# Side-chain requirements for a minibinder against a thioredoxin domain-containing protein

The site on this thioredoxin domain-containing protein poses a mixed chemical problem. A loop presents a phenylalanine and an isoleucine between two arginines, and the neighbouring helices add small nonpolar side chains, polar groups and a glutamate. A binder has to cover the hydrophobic surface while accommodating the charges and backbone groups around it.

Target sequence: MKKTTDLSEVQMAIQNMETVVVAISMPNCSVCHAVLPQLADLLIHYSFPAYHLDAYETPEVSGAFQVFTSPVILVFHHGKEIARHARFIRFEQLKKNFDQLTDADESRSYESLFSE

Starting sequence of the 94-residue helical minibinder: GLSLEELAEYIEILARTDDPEEIERAYRILWRNRDFSFEELNEAAERVAREYADDPRTIARLQYTYNFLEALKGADTEREARRALRRFIRAINQ

Co-folded model of the target and the binder:
């Protein structure tokens, strides 16, 4: 997971890469301290580019992603936000999102993942 | 099922207690009454987070507590629920 303050880099990755994960935190966020290591551990099993932005260090992040709490984990697929997890993170659901995206890439079932 | 206040009380116990017997009693009640919604779980967790906002240890355990309750809601058998309980106990004792 790449810690950055460069919002443009993250937005370019979202537009250009198949799947991108974005974690948004704030300093002194105790829930973030429990969540971010767990997210990093989960991501080891996947090949998704992942970025960590702190909304205090990079204030534009809140407006760019419509984020008003922390932590927030966003999942983008082909430039479109397909999942959003906020505050207390449902890691079982997040893992399901990641597995579905991995299965779609391997089995080419893309439309079935986003038919809603 | 549990009222929102009762759910928040058990969440607070799990986020704070060092007593294994309190953990076991909370588990038994929560397993039996796992029909609470994610909306109720989120609200109950936020109540505890507000009350202990200045206590980073409790707030960090609250995320582990949340994931334990998520696992209880998803468990089809008590064996699965007990596995979730063991994971929770390991997480808070690290």
């Amino acid at each position: 997971m790449k810690k950055t303050t460069d919002l443009s880099e993250v937005q370019m990755a979202i537009q250009n890469m198949e799947t991108v994960v974005v974690a948004i935190s704030m300093p002194n966020c105790s829930v973030c301290h429990a969540v971010l290591p767990q997210l990093a551990d989960l991501l080891i099993h996947y090949s998704f580019p992942a970025y960590h932005l702190d909304a205090y260090e990079t204030p534009e992040v809140s407006g760019a992603f419509q984020v008003f709490t922390s932590p927030v984990i966003l999942v983008f697929h082909h430039g479109k936000e397909i999942a959003r997890h906020a505050r207390f993170i449902r890691f079982e659901q997040l893992k399901k999102n990641f597995d579905q995206l991995t299965d779609a890439d391997e089995s080419r079932s893309y439309e079935s993942l986003f038919s809603e | 099922g549990l009222s929102l206040e009762e759910l928040a009380e058990y969440i607070e116990i799990l986020a704070r207690t060092d007593d294994p017997e309190e953990i076991e009693r909370a588990y038994r009640i929560l397993w039996r009454n796992r029909d609470f919604s994610f909306e109720e779980l989120n609200e109950a967790a936020e109540r505890v987070a507000r009350e202990y906002a200045d206590d980073p240890r409790t707030i960090a355990r609250l995320q582990y507590t949340y994931n334990f309750l998520e696992a209880l809601k998803g468990a089809d058998t008590e064996r699965e629920a007990r596995r979730a309980l063991r994971r929770f106990i390991r997480a808070i004792n690290q």

All structures described here, and every gain, loss or lack of change in affinity, are computed estimates rather than measurements. Each design is compared with the parent sequence, meaning the best one found up to that point.

## Helix 4 along the target's helix and loop

The first design changes binder Ile59 to Tyr. In the parent sequence this isoleucine, on helix 4, rests against target Ser30 and Val31. Predicted affinity falls sharply. The complex cannot be modelled reliably, so the tyrosine's contacts are unknown, but its ring may be too large for the space.

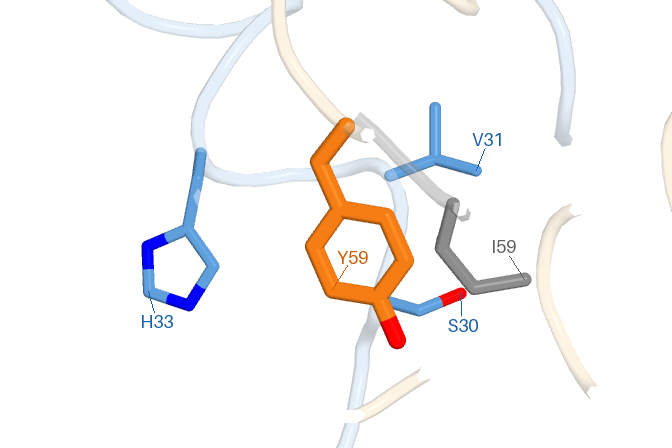
Binder Ile59 to Tyr near target Ser30, Val31 and His33, with the old side chain in gray, the new one in orange and target residues in blue. Each close-up shows one of several predicted models, with close polar atoms joined by dashes; only those that persist from model to model count as bonds in the text.

The next design changes the same residue, Ile59, to Val, again opposite target Ser30 and Val31. Predicted affinity rises, and Val59 enters the parent sequence. Valine still touches Ser30 but no longer reaches Val31. Together with the tyrosine result, this suggests that a compact side chain lets the helices sit together more easily.

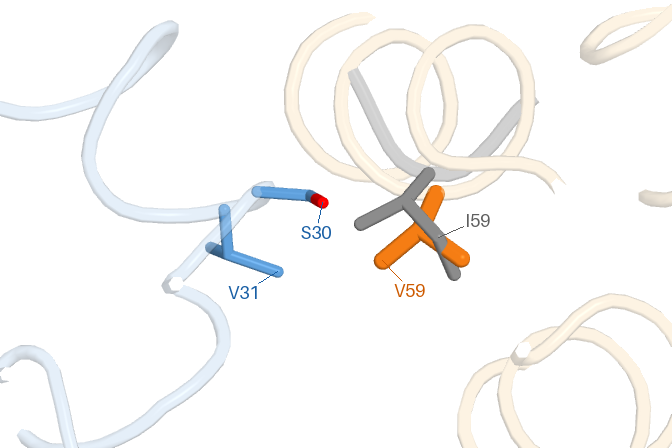
Binder Ile59 to Val beside target Ser30 and Val31.

Binder Tyr66 to Glu is combined with Asn67 to Tyr. Tyr66 lies across target Phe88, Ile89 and Arg90, while Asn67 hydrogen-bonds to the Ile89 backbone. A large fall in predicted affinity follows, and the binder's placement becomes uncertain. Putting a carboxylate over a nonpolar patch and replacing a small amide with a bulky ring could each be costly.

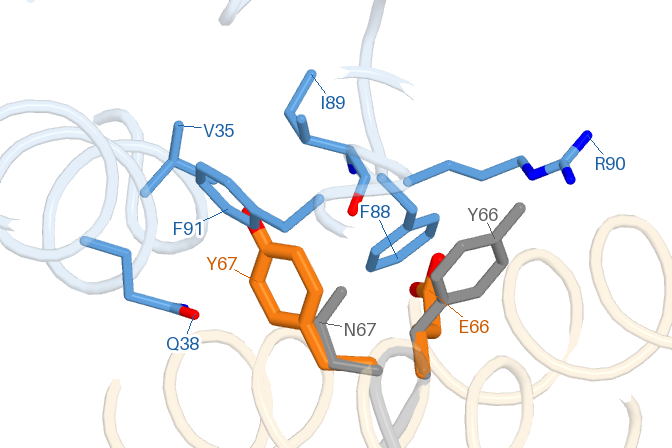
Binder Tyr66 to Glu and Asn67 to Tyr, overlaid on the parent's pose, with target Val35, Gln38 and Phe88 through Phe91.

Another design changes binder Gln63 to Ile and Asn67 to Asp. Both original amides hydrogen-bond to the backbone of target Ile89, and Gln63 also fits against target Ala34, Val35 and Ile89. Predicted affinity falls steeply, with no dependable model of the complex. Neither new side chain can donate a hydrogen bond, which may leave the loop backbone without a partner.

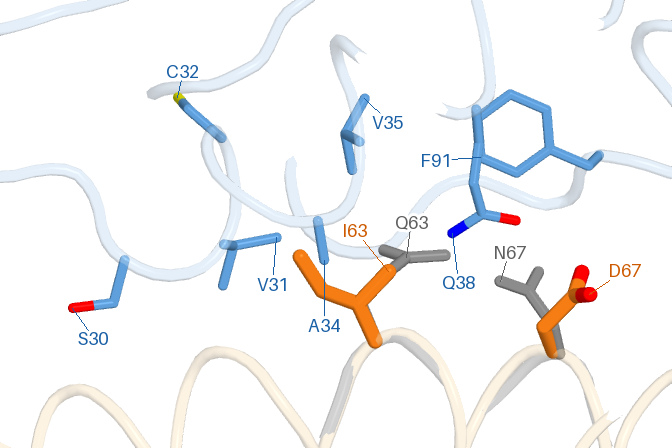
Binder Gln63 to Ile and Asn67 to Asp, overlaid on the parent's pose, near target Val31, Ala34, Val35 and Gln38.

## The rim of the interface

Binder Glu51 to Arg, on helix 3, is paired with Ala60 to Ile, on helix 4. Glu51 has no persistent contact with the target, and Ala60 only grazes target Ser30 and Ala34. Predicted affinity rises substantially, and both substitutions are carried forward.

Ile60 now lies against target Ser30, His33 and Ala34, whereas Arg51 finds no steady partner. Elsewhere, binder Gln63 reaches target Val31, binder Asn67 hydrogen-bonds to target Gln38, and a close approach between the negative charges of binder Glu70 and target Glu92 is absent from this model. Filling the space beside position 60 is a plausible explanation, although a contribution from Arg51 cannot be excluded.

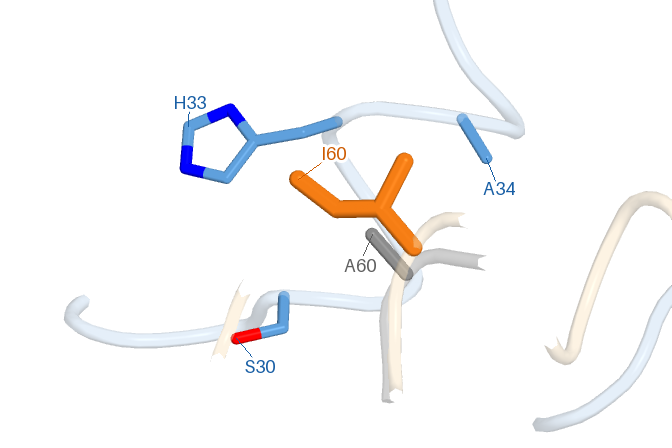
Binder Ala60 to Ile with target Ser30, His33 and Ala34.

On helix 3, the next design changes binder Asn42 to Asp and Ala45 to Met. Asn42 makes no lasting target contact, while Ala45 touches target Phe88. The result is a rise in predicted affinity, and the parent sequence takes on both substitutions.

Met45 keeps the contact with Phe88, and Asp42 comes just within reach of target Arg90. Binder Gln63 loses target Val31, and binder Glu70 loses its salt bridge to Arg90. The flexible methionine may cover the aromatic ring more fully, and the aspartate may complement the arginine's charge, but their contributions cannot be separated.

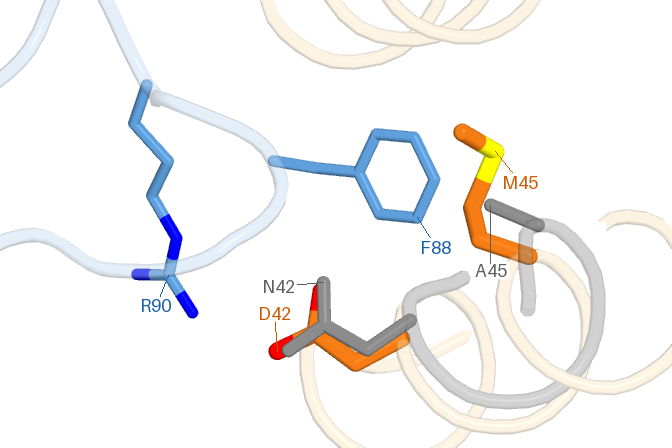
Binder Asn42 to Asp and Ala45 to Met beside target Phe88 and Arg90.

Binder Phe38 to Met, on helix 3, comes with Ala71 to Leu, on helix 4. Phe38 leans on target Arg90, and Ala71 lightly brushes target Glu92. Predicted affinity falls markedly. Met38 still meets Arg90 and Leu71 presses against Glu92, but a salt bridge from the binder's own Arg87, on helix 5, to Glu92 disappears. The leucine may disturb that ion pair, or Arg90 may prefer an aromatic neighbour.

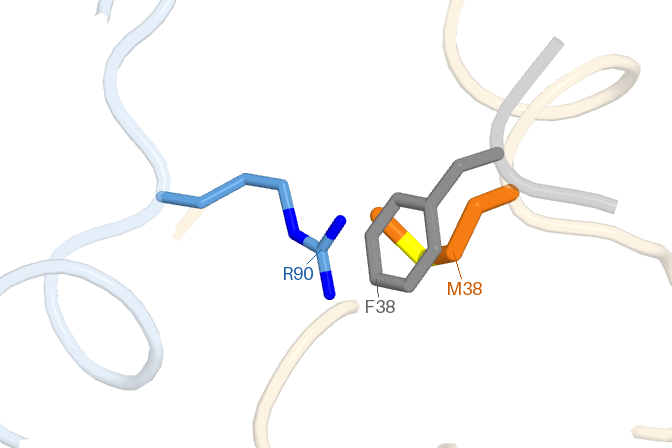
Binder Phe38 to Met next to target Arg90.

## The target loop and its flanks

Binder Glu70 to Lys is tested alone. The glutamate, on helix 4, contacts target Arg90 and Glu92, lying close to the latter's negative charge in the current parent, and hydrogen-bonds to the backbone of target Phe91, Glu92 and Gln93. Predicted affinity falls sharply, and no reliable binding mode emerges. Those backbone groups begin a helix, where exposed NH groups favor a carboxylate. Lysine cannot accept their hydrogen bonds, which probably outweighs any attraction to Glu92.

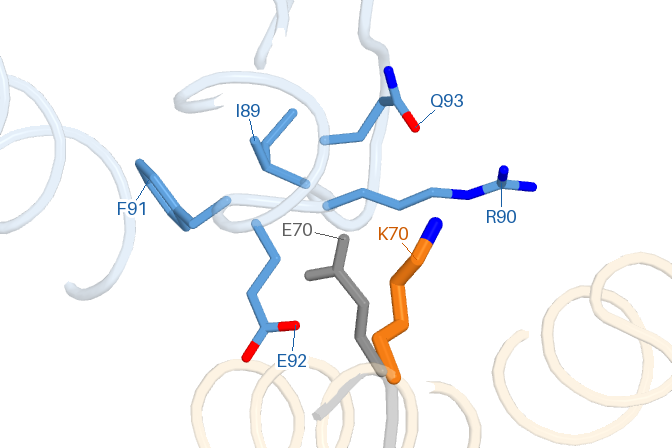
Binder Glu70 to Lys, overlaid on the parent's pose, with target Ile89 through Gln93.

The following design changes binder Glu46 to Tyr and Glu70 to His. Glu46, on helix 3, forms a salt bridge with target Arg87, while Glu70 caps the target helix beginning at Phe91. There is a large fall in predicted affinity, and the new contacts cannot be assigned with confidence. Removing a carboxylate from each end of the loop is the likely cause.

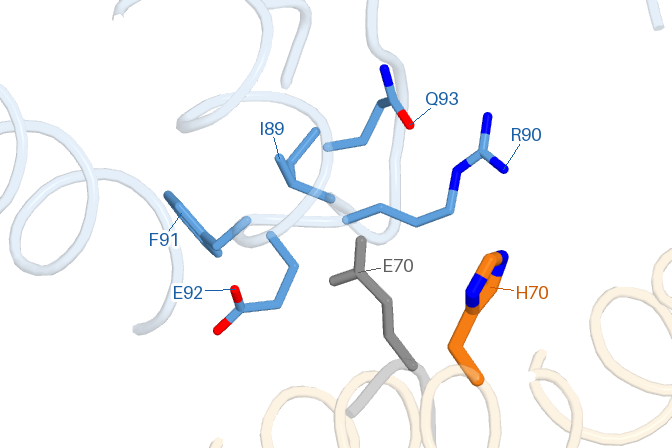
Binder Glu70 to His with target Ile89 through Gln93.

Binder Tyr66 to Leu replaces the ring that spans target Phe88, Ile89 and Arg90. Predicted affinity falls far below that of the parent sequence. Leucine touches the same residues, but binder Glu46 and Gln63 lose their packing against target Arg87 and Ile89, respectively, and binder Arg87 loses its salt bridge to target Glu92. The broad, flat tyrosine may hold the loop in an arrangement that supports these surrounding contacts.

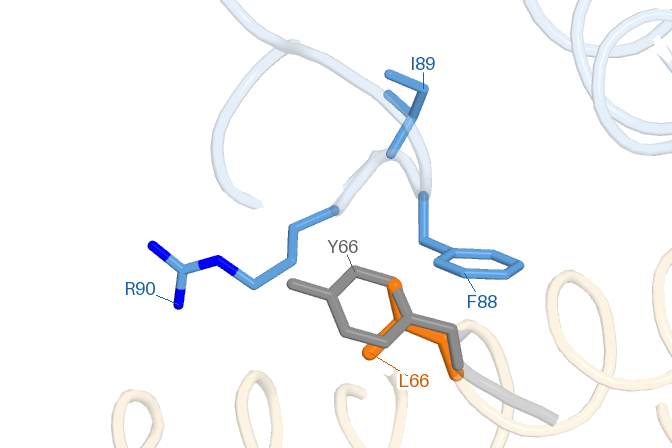
Binder Tyr66 to Leu against target Phe88, Ile89 and Arg90.

Binder Ile60 to Trp is combined with Tyr64 to Val, both on helix 4. In the current parent, Ile60 touches target Ser30 and His33, and Tyr64 touches target Ala34 and Gln38. The pair brings a steep fall in predicted affinity. Trp60 meets His33 and Ala34 but leaves Ser30, Val64 has no stable target contact, and binder Gln63 loses its packing against target Ile89. Too much bulk at 60, too little reach at 64, or both could be responsible.

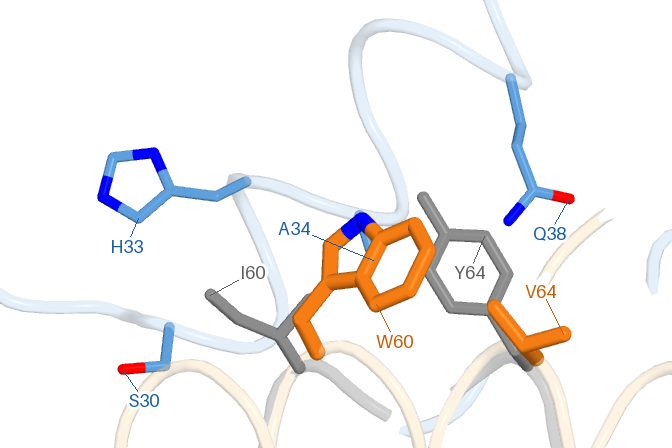
Binder Ile60 to Trp and Tyr64 to Val with target Ser30, His33, Ala34 and Gln38.

Binder Glu46 to Gln neutralizes the side chain paired with target Arg87 while nearly preserving its shape. Predicted affinity falls substantially. The glutamine only skims target Arg87 and Phe88, and a restored salt bridge between binder Glu70 and target Arg90 does not compensate. Because this substitution is made alone, it is good evidence that the charge at 46 matters.

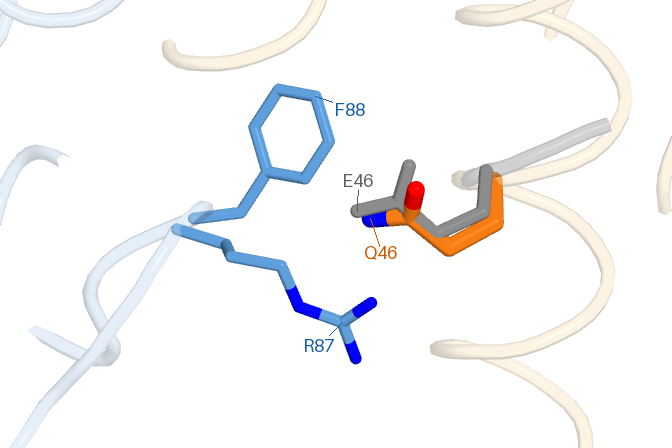
Binder Glu46 to Gln near target Arg87 and Phe88.

Binder Leu62 to Val shortens a helix 4 side chain that rests on target Phe88. Predicted affinity falls by a wide margin. Valine still touches the ring, but the packing of binder Glu46 shifts from target Arg87 to Phe88, and that of binder Gln63 from target Ile89 to Val31. Leucine's length may set the spacing between binder and loop, and valine is also less favorable in a helix.

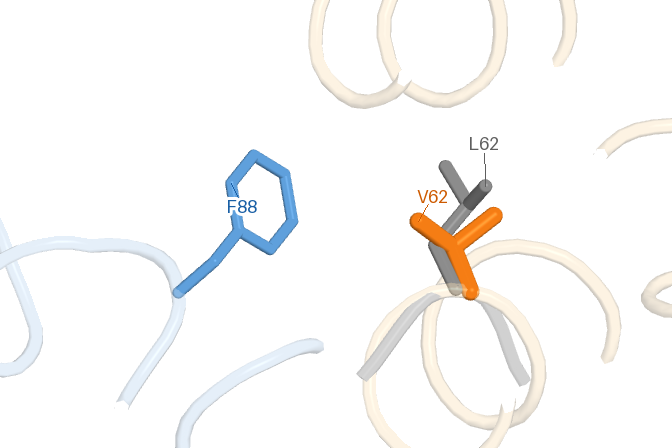
Binder Leu62 to Val beside target Phe88.

## The centre of helix 4 and its surroundings

The next design changes binder Gln63 to Glu and Tyr64 to Ile. Gln63 sits among target Ala34, Val35 and Ile89 and bonds to the Ile89 backbone, while Tyr64 covers target Ala34 and Gln38. Predicted affinity falls sharply, leaving the bound arrangement uncertain. Glutamate would put a charge that cannot donate a hydrogen bond into a largely nonpolar spot, and loss of the tyrosine ring may add to the cost.

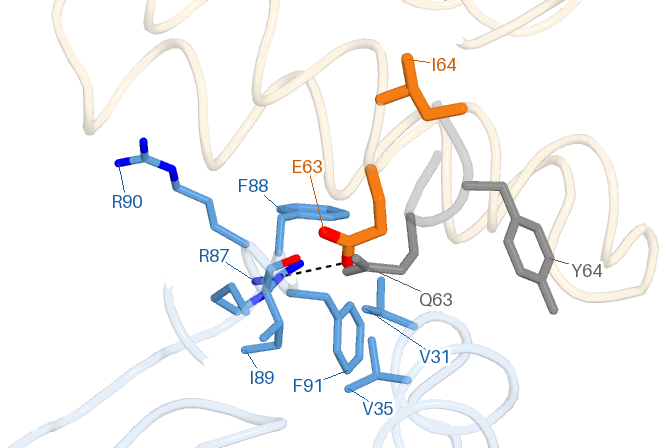
Binder Gln63 to Glu and Tyr64 to Ile with target Val31, Val35 and Arg87 through Phe91.

Binder Gln63 to Met and Glu70 to Met replace side chains that hydrogen-bond to the target backbone, at Ile89 and at Phe91 through Gln93, respectively. The fall in predicted affinity is large, and no trustworthy complex is obtained. Methionine has a similar reach, so the loss of polar end groups is the more likely explanation.

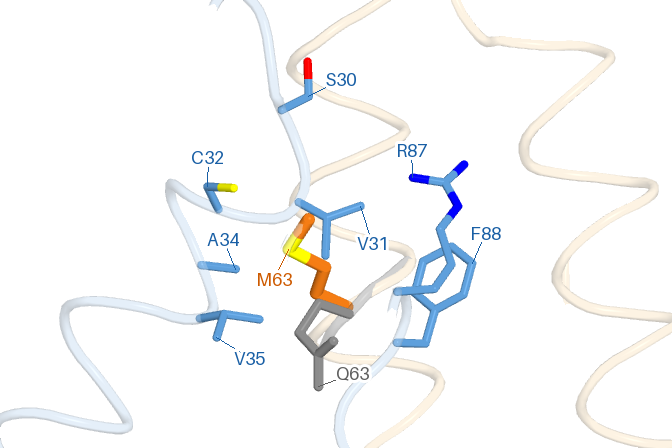
Binder Gln63 to Met, overlaid on the parent's pose, near target Val31, Ala34, Val35 and Phe88.

Binder Glu46 to Asp is paired with Tyr64 to Phe. The glutamate both lies against target Arg87 and pairs with its charge, and the tyrosine contacts target Ala34 and Gln38. Predicted affinity falls. Asp46 retains the salt bridge without the packing, and Phe64 retains Ala34 without Gln38. The shorter acid or the missing hydroxyl could account for the difference.

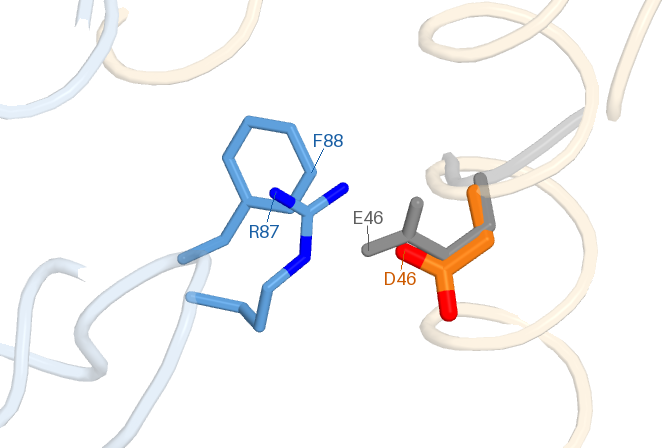
Binder Glu46 to Asp near target Arg87 and Phe88.

Another design changes binder Ile60 to Tyr and Tyr66 to Phe. The old residues face target Ser30 and His33, and target Phe88 through Arg90, respectively. A fall in predicted affinity results. Tyr60 trades Ser30 for target Ala34, while Phe66 keeps the loop contacts. Binder Glu70 gains a salt bridge to target Arg90, and binder Arg87 loses its bridge to target Glu92. These contacts do not reveal which substitution is responsible.

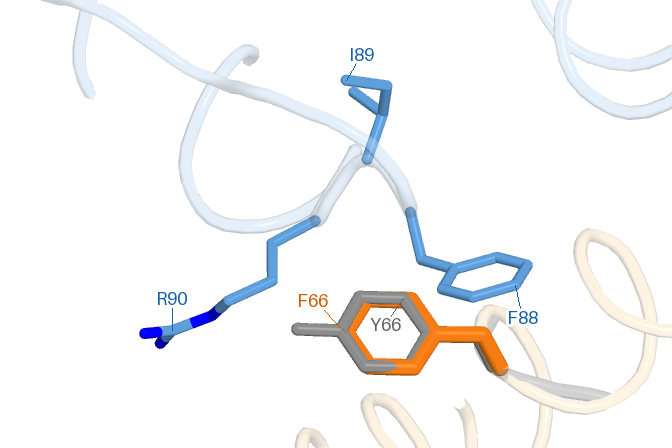
Binder Tyr66 to Phe against target Phe88, Ile89 and Arg90.

Binder Ile60 to Val accompanies Leu62 to Phe. Ile60 contacts target Ser30 and His33, and Leu62 contacts target Phe88. Predicted affinity falls steeply, and the binder cannot be placed reliably. A ring at 62 may crowd Phe88, while valine at 60 may leave a gap.

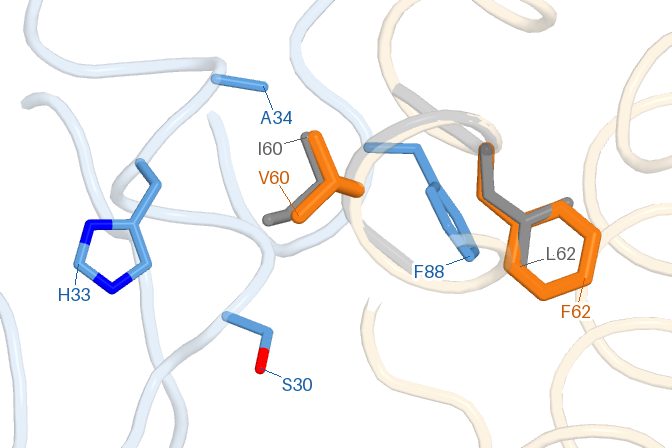
Binder Ile60 to Val and Leu62 to Phe with target Ser30, His33, Ala34 and Phe88.

Binder Glu46 to Tyr is combined with Glu70 to Asn, altering the partners of target Arg87 and of the target backbone from Phe91 to Gln93. Predicted affinity falls markedly, with no well-defined binding mode. Asparagine can accept hydrogen bonds but is shorter than glutamate and neutral, and tyrosine cannot supply the salt bridge, so either change could be responsible.

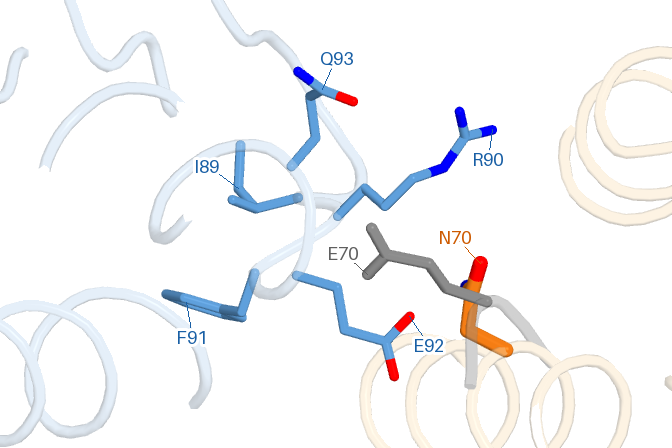
Binder Glu70 to Asn with target Ile89 through Gln93.

## The interface as a whole

The best design carries Asn42 to Asp, Ala45 to Met, Glu51 to Arg, Ile59 to Val and Ala60 to Ile. Its predicted affinity is far higher than that of the starting sequence, and its interface is modelled with confidence.

Final sequence: GLSLEELAEYIEILARTDDPEEIERAYRILWRNRDFSFEELDEAMERVARRYADDPRTVIRLQYTYNFLEALKGADTEREARRALRRFIRAINQ

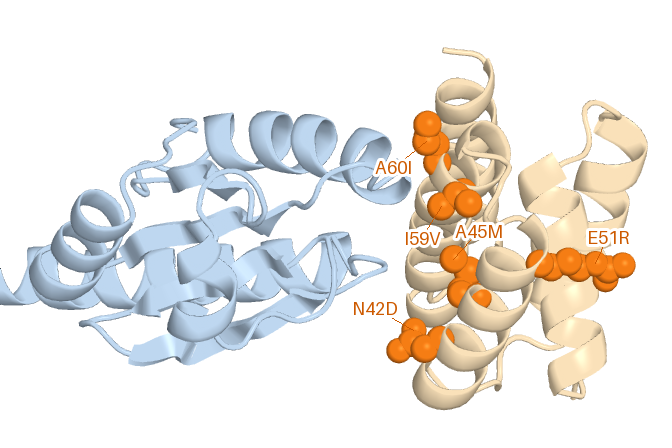
The final complex, with the target in pale blue, the binder in pale orange and side chains that differ from the start as orange spheres.

The predictions favor a binder that surrounds target Phe88 with Met45, Leu62 and Tyr66. Single substitutions support leucine over valine at 62 and tyrosine over leucine at 66, whereas Met45 is supported only together with Asp42. Against the target helix from Ser30 to Ala34, they favor modest aliphatic side chains: valine at 59 and isoleucine at 60, the latter introduced alongside Arg51.

The favored polar contacts are a glutamate at binder position 46 for target Arg87, a glutamine at 63 for the target Ile89 backbone, and a glutamate at 70 for the start of the target helix at Phe91. At the edges, binder Phe38 meets target Arg90, binder Tyr64 and Asn67 meet target Gln38, and binder Arg87 pairs with target Glu92, although none of these is tested alone. The predictions argue against a bulky ring at 59, smaller side chains at 62 or 66, a neutral residue at 46 and a positive charge at 70. Less directly, the paired substitutions also discourage aromatics at 60 and removal of the amides at 63 and 67.